Researcher: The binder, a nanobody, covers a mostly helical surface of a PadR family transcriptional regulator from Actinomycetota, where hydrophobic side chains sit among histidines and charged residues.

The target sequence is: MVTPQMLKGVLPIVVLWSLADEDAYGYAILRKLRDAGFGGVGDASVYGTLQRHHDAGFVTSYLGDGGQGPARRYYTLTPSGRLALEHARHDWHALVRAVSAVVPAAEGQIA

The starting nanobody is: QVQLAESGGGLVQAGGSLRLSCAASGRTDSISIMGWFRQAPGKERDFVAGIYIPSGTTYYADSVKGRFTITRDNYKNTLYLQMDSLKPEDTAVYYCKGTSTNLFSGNYESVWGQGTLVTVSS

Computed backbone of the complex, before any changes:
Amino acid sequence: MVTPQMLKGVLPIVVLWSLADEDAYGYAILRKLRDAGFGGVGDASVYGTLQRHHDAGFVTSYLGDGGQGPARRYYTLTPSGRLALEHARHDWHALVRAVSAVVPAAEGQIA
Amino acid sequence: QVQLAESGGGLVQAGGSLRLSCAASGRTDSISIMGWFRQAPGKERDFVAGIYIPSGTTYYADSVKGRFTITRDNYKNTLYLQMDSLKPEDTAVYYCKGTSTNLFSGNYESVWGQGTLVTVSS
Repeated sequence: MVTPQMLKGVLPIVVLWSLADEDAYGYAILRKLRDAGFGGVGDASVYGTLQRHHDAGFVTSYLGDGGQGPARRYYTLTPSGRLALEHARHDWHALVRAVSAVVPAAEGQIA
Repeated sequence: QVQLAESGGGLVQAGGSLRLSCAASGRTDSISIMGWFRQAPGKERDFVAGIYIPSGTTYYADSVKGRFTITRDNYKNTLYLQMDSLKPEDTAVYYCKGTSTNLFSGNYESVWGQGTLVTVSS
């Protein structure tokens, strides 16, 4: 149900937060987002977002052990990136609050 | 636009203390993350401490935890770094960084101060 237009606005937040608990390579991030309900998200969007976070100093990358296969590029949050998690969460909830002040909540429906 | 100006650097003996200041001026209402970085001679610029201004949440590099404290004065738009129990390896040029963010564009802009030198003698 998330449209491409809706996704564009939230992709920076959800990509950043996908790294909060553990480092991940790009395809793992893509799968995590799809499993959460962003089924329309594509490779180019995820990697482009990672690049912008990298340029901002929130994310860096390294070549991880690929086991028997080729090394994979893992992404990790920098300390500035962990501060950006707080900013992203704060801004998301501020938007939700503002929208909710105009768009009535459905009674007892959503948890 | 935002401008950052650091002050408070100097020469101090090991075990001593210094307090760095970073005064922010200009269009500072968009700055939500501020931090301190340092660059020792011949080394890369490294993270020291940062703060998310609205909540006051802080992060510290492991090498400075328990010795350094980051704080902010909302009235003066000034970021502070209290540095206690200083060691010779803390010798570096210290830089203030401010980050403005537009969550939904994914465009994050950063501004750096010019730096202030801290020398810790043995």

Modeller: Every structure and outcome here is a prediction, with no binding measurements behind it. Numbering is sequential along each chain, without an antibody scheme. Each candidate makes swaps in the incumbent, the best design so far, and is compared with it.

Researcher: True or false: G50L/Y52W, both in CDR2, strengthens predicted binding.

Modeller: False; predicted binding gets much weaker. The binder's Tyr52 lies against the target's Glu86, His87 and His90, hydrogen bonding to His90, while Gly50 grazes target Leu83. Both swaps add bulk and may crowd this helix, but the candidate has no reliable pose to show it.

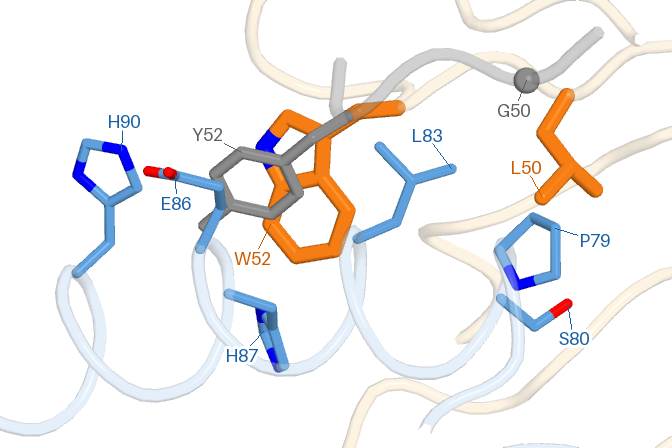
G50L/Y52W near target Leu83, Glu86, His87 and His90, with old side chains gray, new ones orange and target residues blue. Only one of the repeated predictions is pictured each time, with dashes for its possible hydrogen bonds; the text follows the consensus of the predictions, so the two can differ.

Researcher: Does K97V/G106W, in CDR3, give better predicted affinity than the incumbent has?

Modeller: No, poorer predicted affinity. Both positions are peripheral: Lys97 brushes the target's Ala56, and Gly106 its Pro12 and Arg52. The candidate's placement is uncertain, so contacts don't explain the loss, though replacing a flexible glycine could disturb the loop.

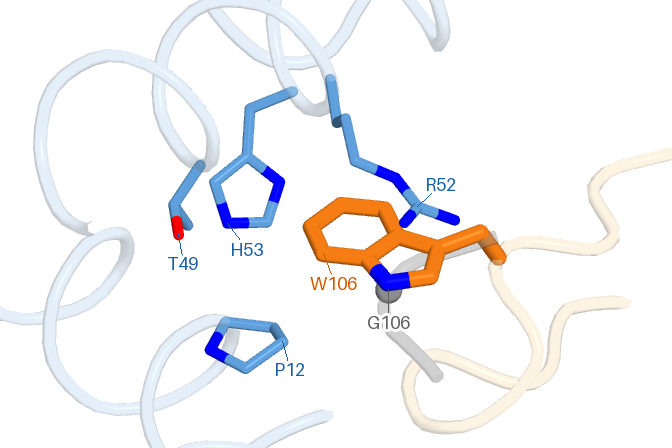
G106W with target Pro12, Thr49, Arg52 and His53.

Researcher: Is the I33V/P54Q candidate modelled as a poorer binder?

Modeller: Yes, a far poorer one, with no dependable pose. Ile33 in CDR1 rests on the target's Leu83 and Ala84, and Pro54 in CDR2 just reaches its His90. Valine may cover that hydrophobic patch less fully, but glutamine could equally be responsible.

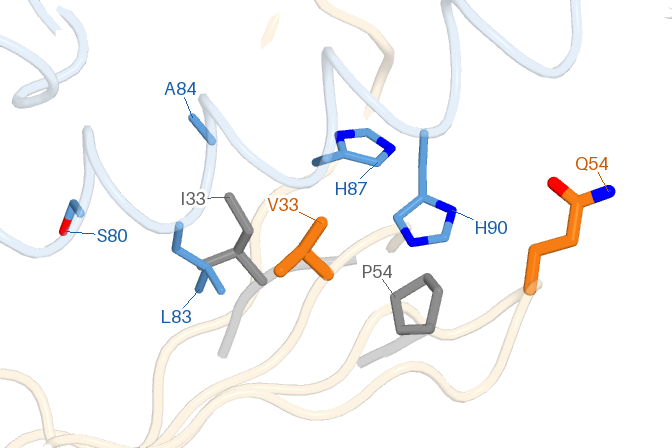
I33V/P54Q with target Leu83, Ala84, His87 and His90.

Researcher: Would one anticipate I33P/Y52F to bind less well?

Modeller: Yes, weaker binding is anticipated. Phenylalanine lacks the hydroxyl that lets Tyr52 hydrogen bond through its side chain, and proline constrains the CDR1 backbone. Either might matter, and the pose is too uncertain to tell.

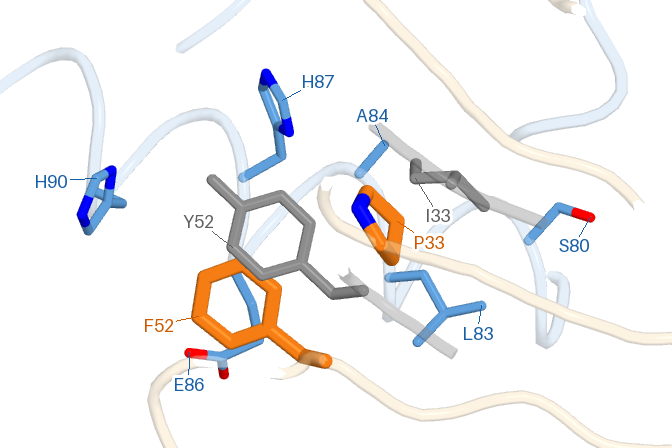
I33P/Y52F with target Leu83, Ala84, Glu86, His87 and His90.

Researcher: If the binder carried S32E in CDR1, would its predicted binding get stronger?

Modeller: No, it is expected to stay about the same. Ser32 hydrogen bonds to the target's His87. Glutamate keeps that bond and also leans on the histidine, but brings its negative charge close to target Asp91. Gain and repulsion plausibly cancel, and the starting design remains the incumbent.

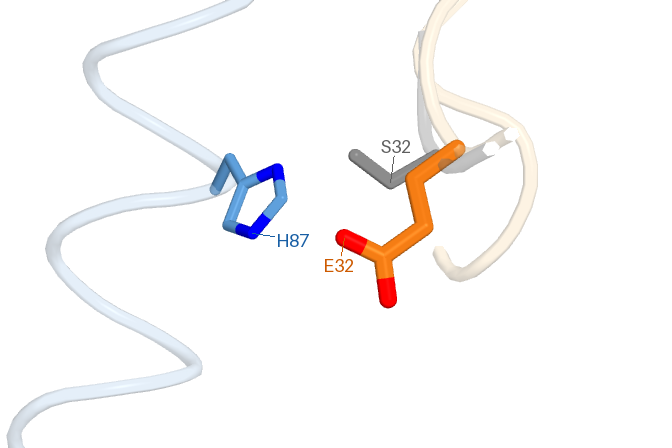
S32E beside target His87.

Researcher: True or false: I33A/T99S/Y108R improves computed binding.

Modeller: False; computed binding drops sharply, and no convincing pose emerges. In CDR3, Tyr108 lies across the target's His53, Ala56 and Phe58, and Thr99 skims Phe58. The candidate trades that aromatic ring for a charge and trims the other side chains, so it probably gives up hydrophobic contact in several places.

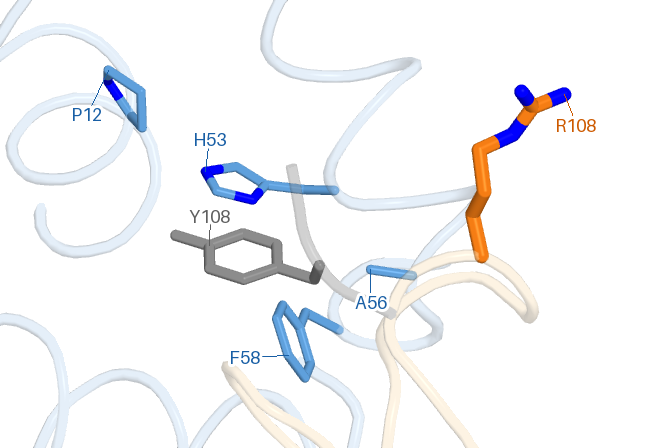
Y108R, laid onto the earlier design's pose, with target Pro12, His53, Ala56 and Phe58.

Researcher: Does I51A/T57P, in CDR2, give better predicted affinity?

Modeller: No, much poorer predicted affinity. Ile51 hardly meets the target's Leu83, while Thr57 sits against its Glu86. No trustworthy pose is available. Position 51 usually faces a nanobody's core and proline can disrupt a strand, so the cause may lie in the binder's own shape.

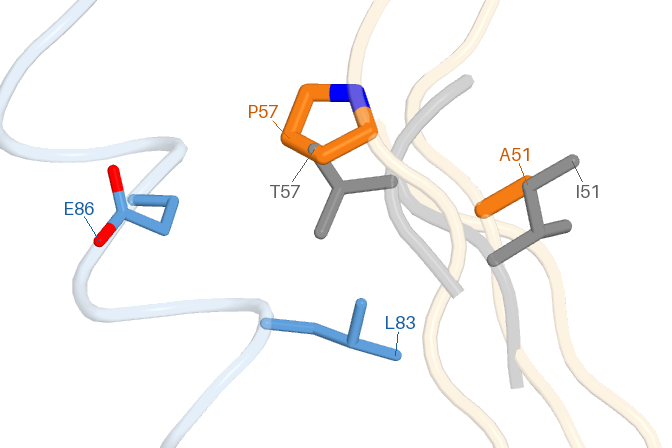
I51A/T57P with target Leu83 and Glu86.

Researcher: Is L103F, in CDR3, predicted to make a poorer binder?

Modeller: No, it is predicted to make a better one. Leu103 touches the target's Ile13 and Ala88. Phenylalanine keeps these and reaches Pro12, Leu16, His53, Phe58, Ala84 and His87 too. The larger, flat ring appears to fill a pocket between helices that leucine leaves partly empty. This candidate becomes the incumbent.

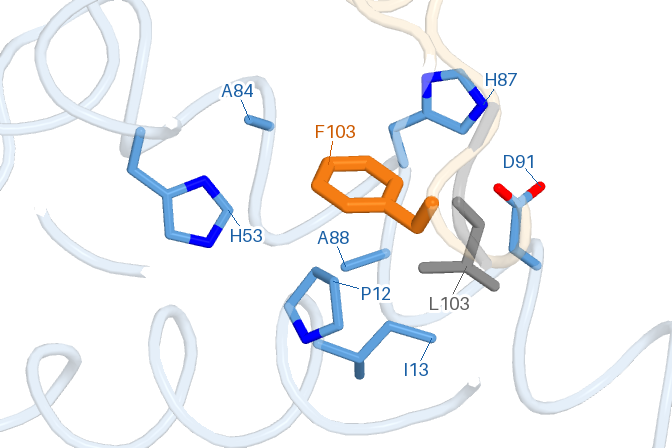
L103F among target Pro12, Ile13, His53, Ala84, His87 and Ala88.

Researcher: Would one anticipate F104A, next door, to bind less well than this incumbent?

Modeller: Yes, weaker binding is anticipated. Phe104 nestles among the target's Gly9, Ile13, Asp91, Trp92 and Leu95, whereas alanine only grazes Gly9. The binder's Thr101 shifts its contacts, and its Tyr52 loses the hydrogen bond to target His90. The ring seems both to bury hydrophobic surface and to steady the wider interface.

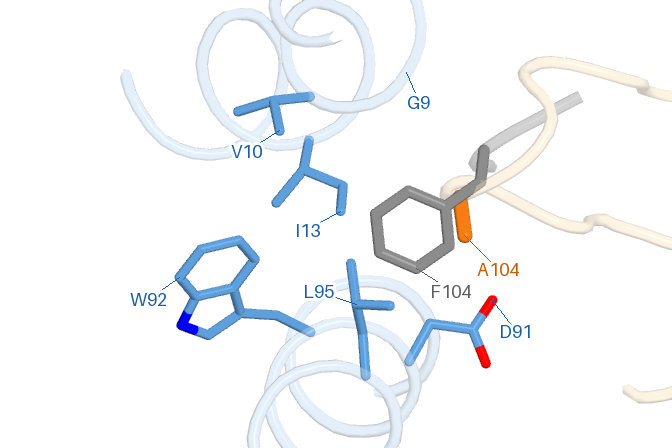
F104A with target Gly9, Ile13, Asp91, Trp92 and Leu95.

Researcher: If the binder carried Y52I/Y108L, would modelled binding get stronger?

Modeller: No, it would weaken greatly in the model, leaving the pose unresolved. In the incumbent, Tyr52 meets the target's His87 and His90, and Tyr108 its His53. Aliphatic replacements offer neither a flat ring nor a hydroxyl, which may suit these histidines poorly.

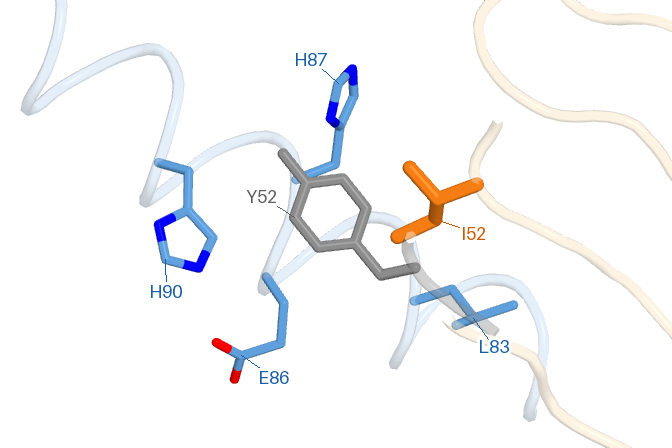
Y52I with target Leu83, Glu86, His87 and His90.

Researcher: True or false: T57S/T101I/F103L strengthens predicted binding.

Modeller: False; predicted binding gets weaker. Ser57 hydrogen bonds to the target's Glu86, where threonine simply rested. Ile101 keeps the backbone hydrogen bond to target His87 and adds contact with Phe58. But Leu103 falls back to target Ile13 and Ala88 alone. Given what L103F does by itself, that reversal is the likeliest cause.

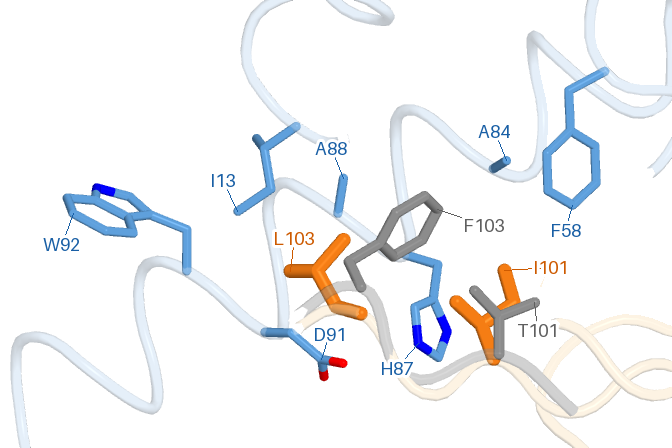
T101I/F103L with target Ile13, Phe58, Ala84, His87 and Ala88.

Researcher: Does G50A/T99Y give better computed affinity?

Modeller: Yes, better computed affinity. Thr99 has no lasting contact in the incumbent, while tyrosine reaches the target's Phe58 and Ser80 and hydrogen bonds to the serine. Ala50, like glycine, only brushes target Leu83. Elsewhere, CDR2 gains contact with Leu83 and a hydrogen bond to Glu86, while bonds from binder Ser32 and Tyr52 to target His87 and His90, respectively, are lost. Tyr99 looks the likelier contributor, though it is not isolated. Both swaps carry forward.

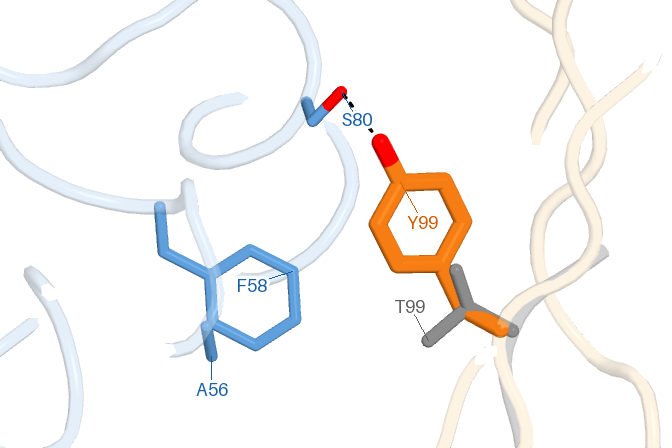
T99Y with target Ala56, Phe58 and Ser80.

Researcher: Is S32T/Y52L/F104E expected to be a poorer binder?

Modeller: Yes, a much poorer one is expected, and it has no credible pose. Ser32 and Tyr52 both touch the target's His87, and Tyr52 now hydrogen bonds to it. Leucine cannot supply a side-chain hydrogen bond. Glu104 would put a charge in a largely hydrophobic site beside target Asp91. Either could hurt, and threonine's share is unknown.

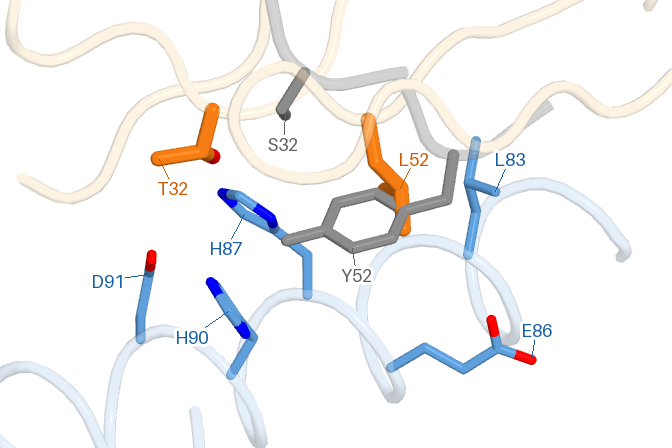
S32T/Y52L with target Leu83, Glu86, His87, His90 and Asp91.

Researcher: Would one anticipate Y99F/Y108S to bind less well?

Modeller: Yes, far weaker binding is anticipated. Phe99 still touches the target's Phe58 but loses Ser80 and its hydrogen bond. Tyr108 covers target Arg52, His53, Ala56 and Phe58 and hydrogen bonds to His53, whereas serine makes no persistent contact. The binder's Ser32 regains its bond to target His87, apparently too little to compensate. The swaps' separate costs are unknown.

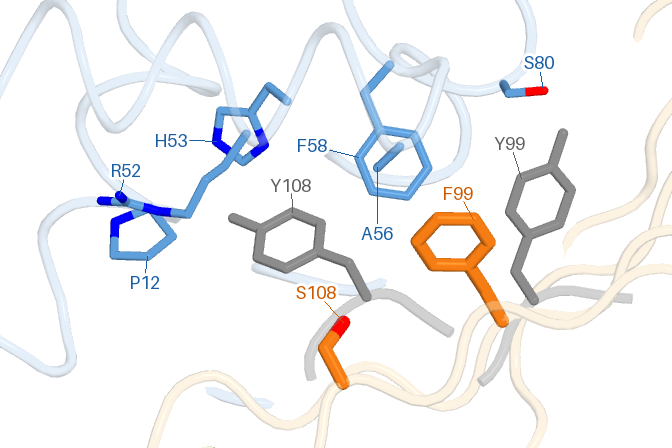
Y99F/Y108S with target Arg52, His53, Ala56, Phe58 and Ser80.

Researcher: If the binder carried S32D/A50G/P54A, would its predicted binding get stronger?

Modeller: Yes, it is predicted to get stronger. Asp32 lies against the target's His87 as serine does, Gly50 still grazes Leu83, and Ala54 settles against His90, which proline scarcely reaches. The binder's Tyr52 recovers its hydrogen bond to His90 and its Tyr59 gains contact with target Pro79, while CDR2's recently gained Leu83 contacts and Glu86 bond disappear. CDR2 may sit better against His90, but no single swap can take the credit. This is the new incumbent.

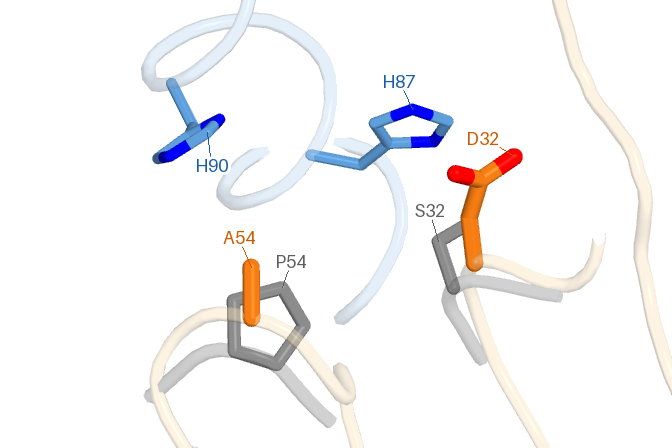
S32D/P54A with target His87 and His90.

Researcher: True or false: Y52N improves modelled binding.

Modeller: False; modelled binding gets weaker. Asparagine finds a hydrogen bond to the backbone of the target's Leu83, but gives up tyrosine's contact with Glu86, His87 and His90, including the bond to His90. A small polar group apparently cannot replace a ring spanning that helix face.

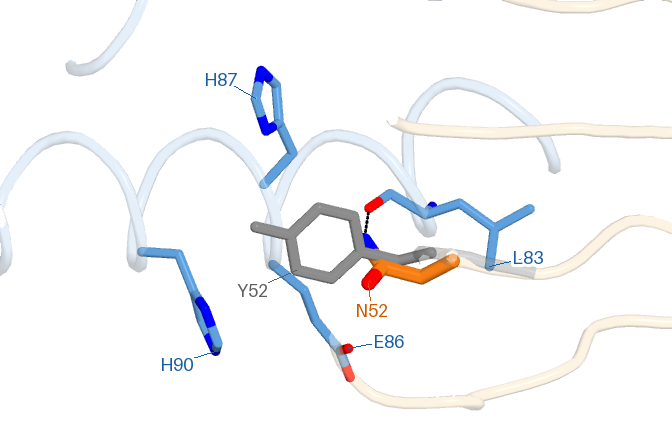
Y52N with target Leu83, Glu86, His87 and His90.

Researcher: Does G50K/Y99T/F104L give better predicted affinity?

Modeller: No, far poorer predicted affinity, without a reliable pose. Lysine brings a long, charged chain near the target's Leu83, and threonine removes the ring that reaches its Phe58 and Ser80. Leucine may fill Phe104's site by target Trp92 less well, but this combination cannot tell us.

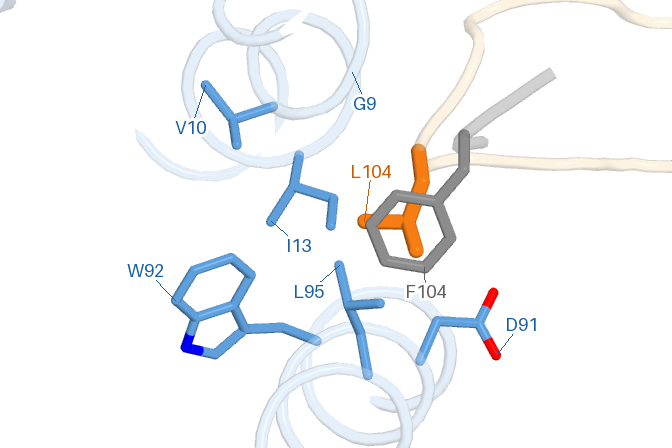
F104L with target Ile13, Asp91, Trp92 and Leu95.

Researcher: Is T57N/T101W/F104H computed to be a poorer binder?

Modeller: Yes, a much poorer one, and its computed placement is uncertain. Asn57 changes the residue against the target's Glu86. Trp101 adds great bulk where threonine lightly touches target Phe58 and His87. His104 keeps a ring, but a polar one, facing target Ile13, Trp92 and Leu95. Crowding and buried polarity are both plausible causes.

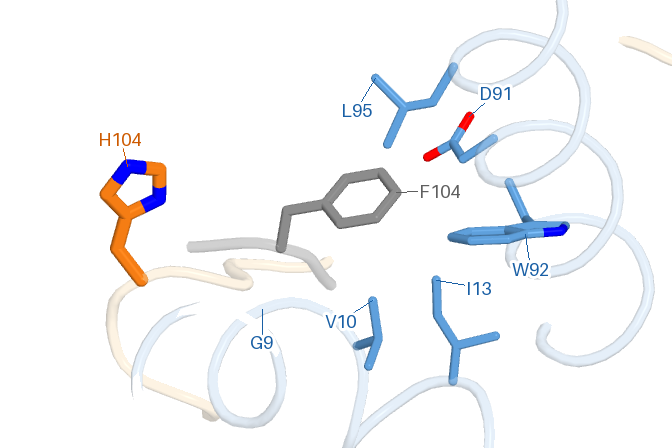
F104H, laid onto the earlier design's pose, with target Ile13, Asp91, Trp92 and Leu95.

Researcher: Which design is best overall?

Modeller: The incumbent carrying S32D/P54A/T99Y/L103F, with position 50 back at glycine. It is predicted to bind far better than the start, and its interface is modelled with confidence.

Its sequence is: QVQLAESGGGLVQAGGSLRLSCAASGRTDSIDIMGWFRQAPGKERDFVAGIYIASGTTYYADSVKGRFTITRDNYKNTLYLQMDSLKPEDTAVYYCKGYSTNFFSGNYESVWGQGTLVTVSS

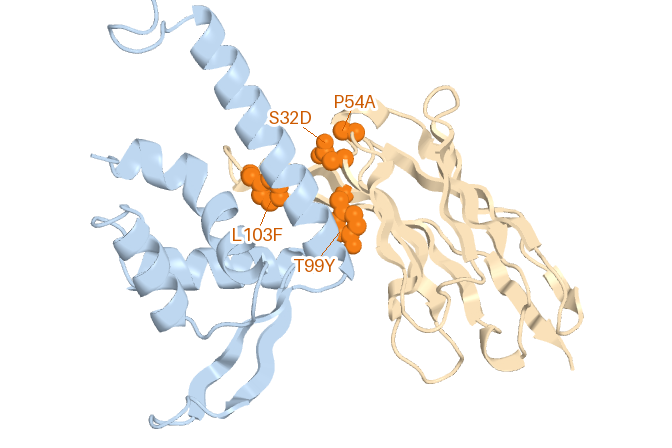
The whole final complex, target pale blue and binder pale orange, with side chains that differ from the start as orange spheres.

Researcher: What does this target want from a binder?

Modeller: The predictions favor aromatic side chains in its hydrophobic recesses: phenylalanine at binder position 103, in the pocket by target Ile13, Leu16 and Phe58, and at 104, against Ile13, Trp92 and Leu95. Where a ring can also hydrogen bond, they favor tyrosine: at 52 for target His90, at 99 for Ser80 and at 108 for His53. Single swaps support positions 52, 103 and 104, while the case for 99 and 108 rests on combinations.

Around these, the favored design keeps Ile33 on target Leu83 and Ala84, and Phe47 and Tyr59 on target Pro79. It has small residues at binder positions 50 and 54, and aspartate at 32 beside target His87, where glutamate brings no predicted gain. Above all, avoid shrinking the aromatic anchors. Bulk at 50 or 106, proline at 33 or 57, and polar residues at 104 also look unpromising, though each appears only alongside other swaps.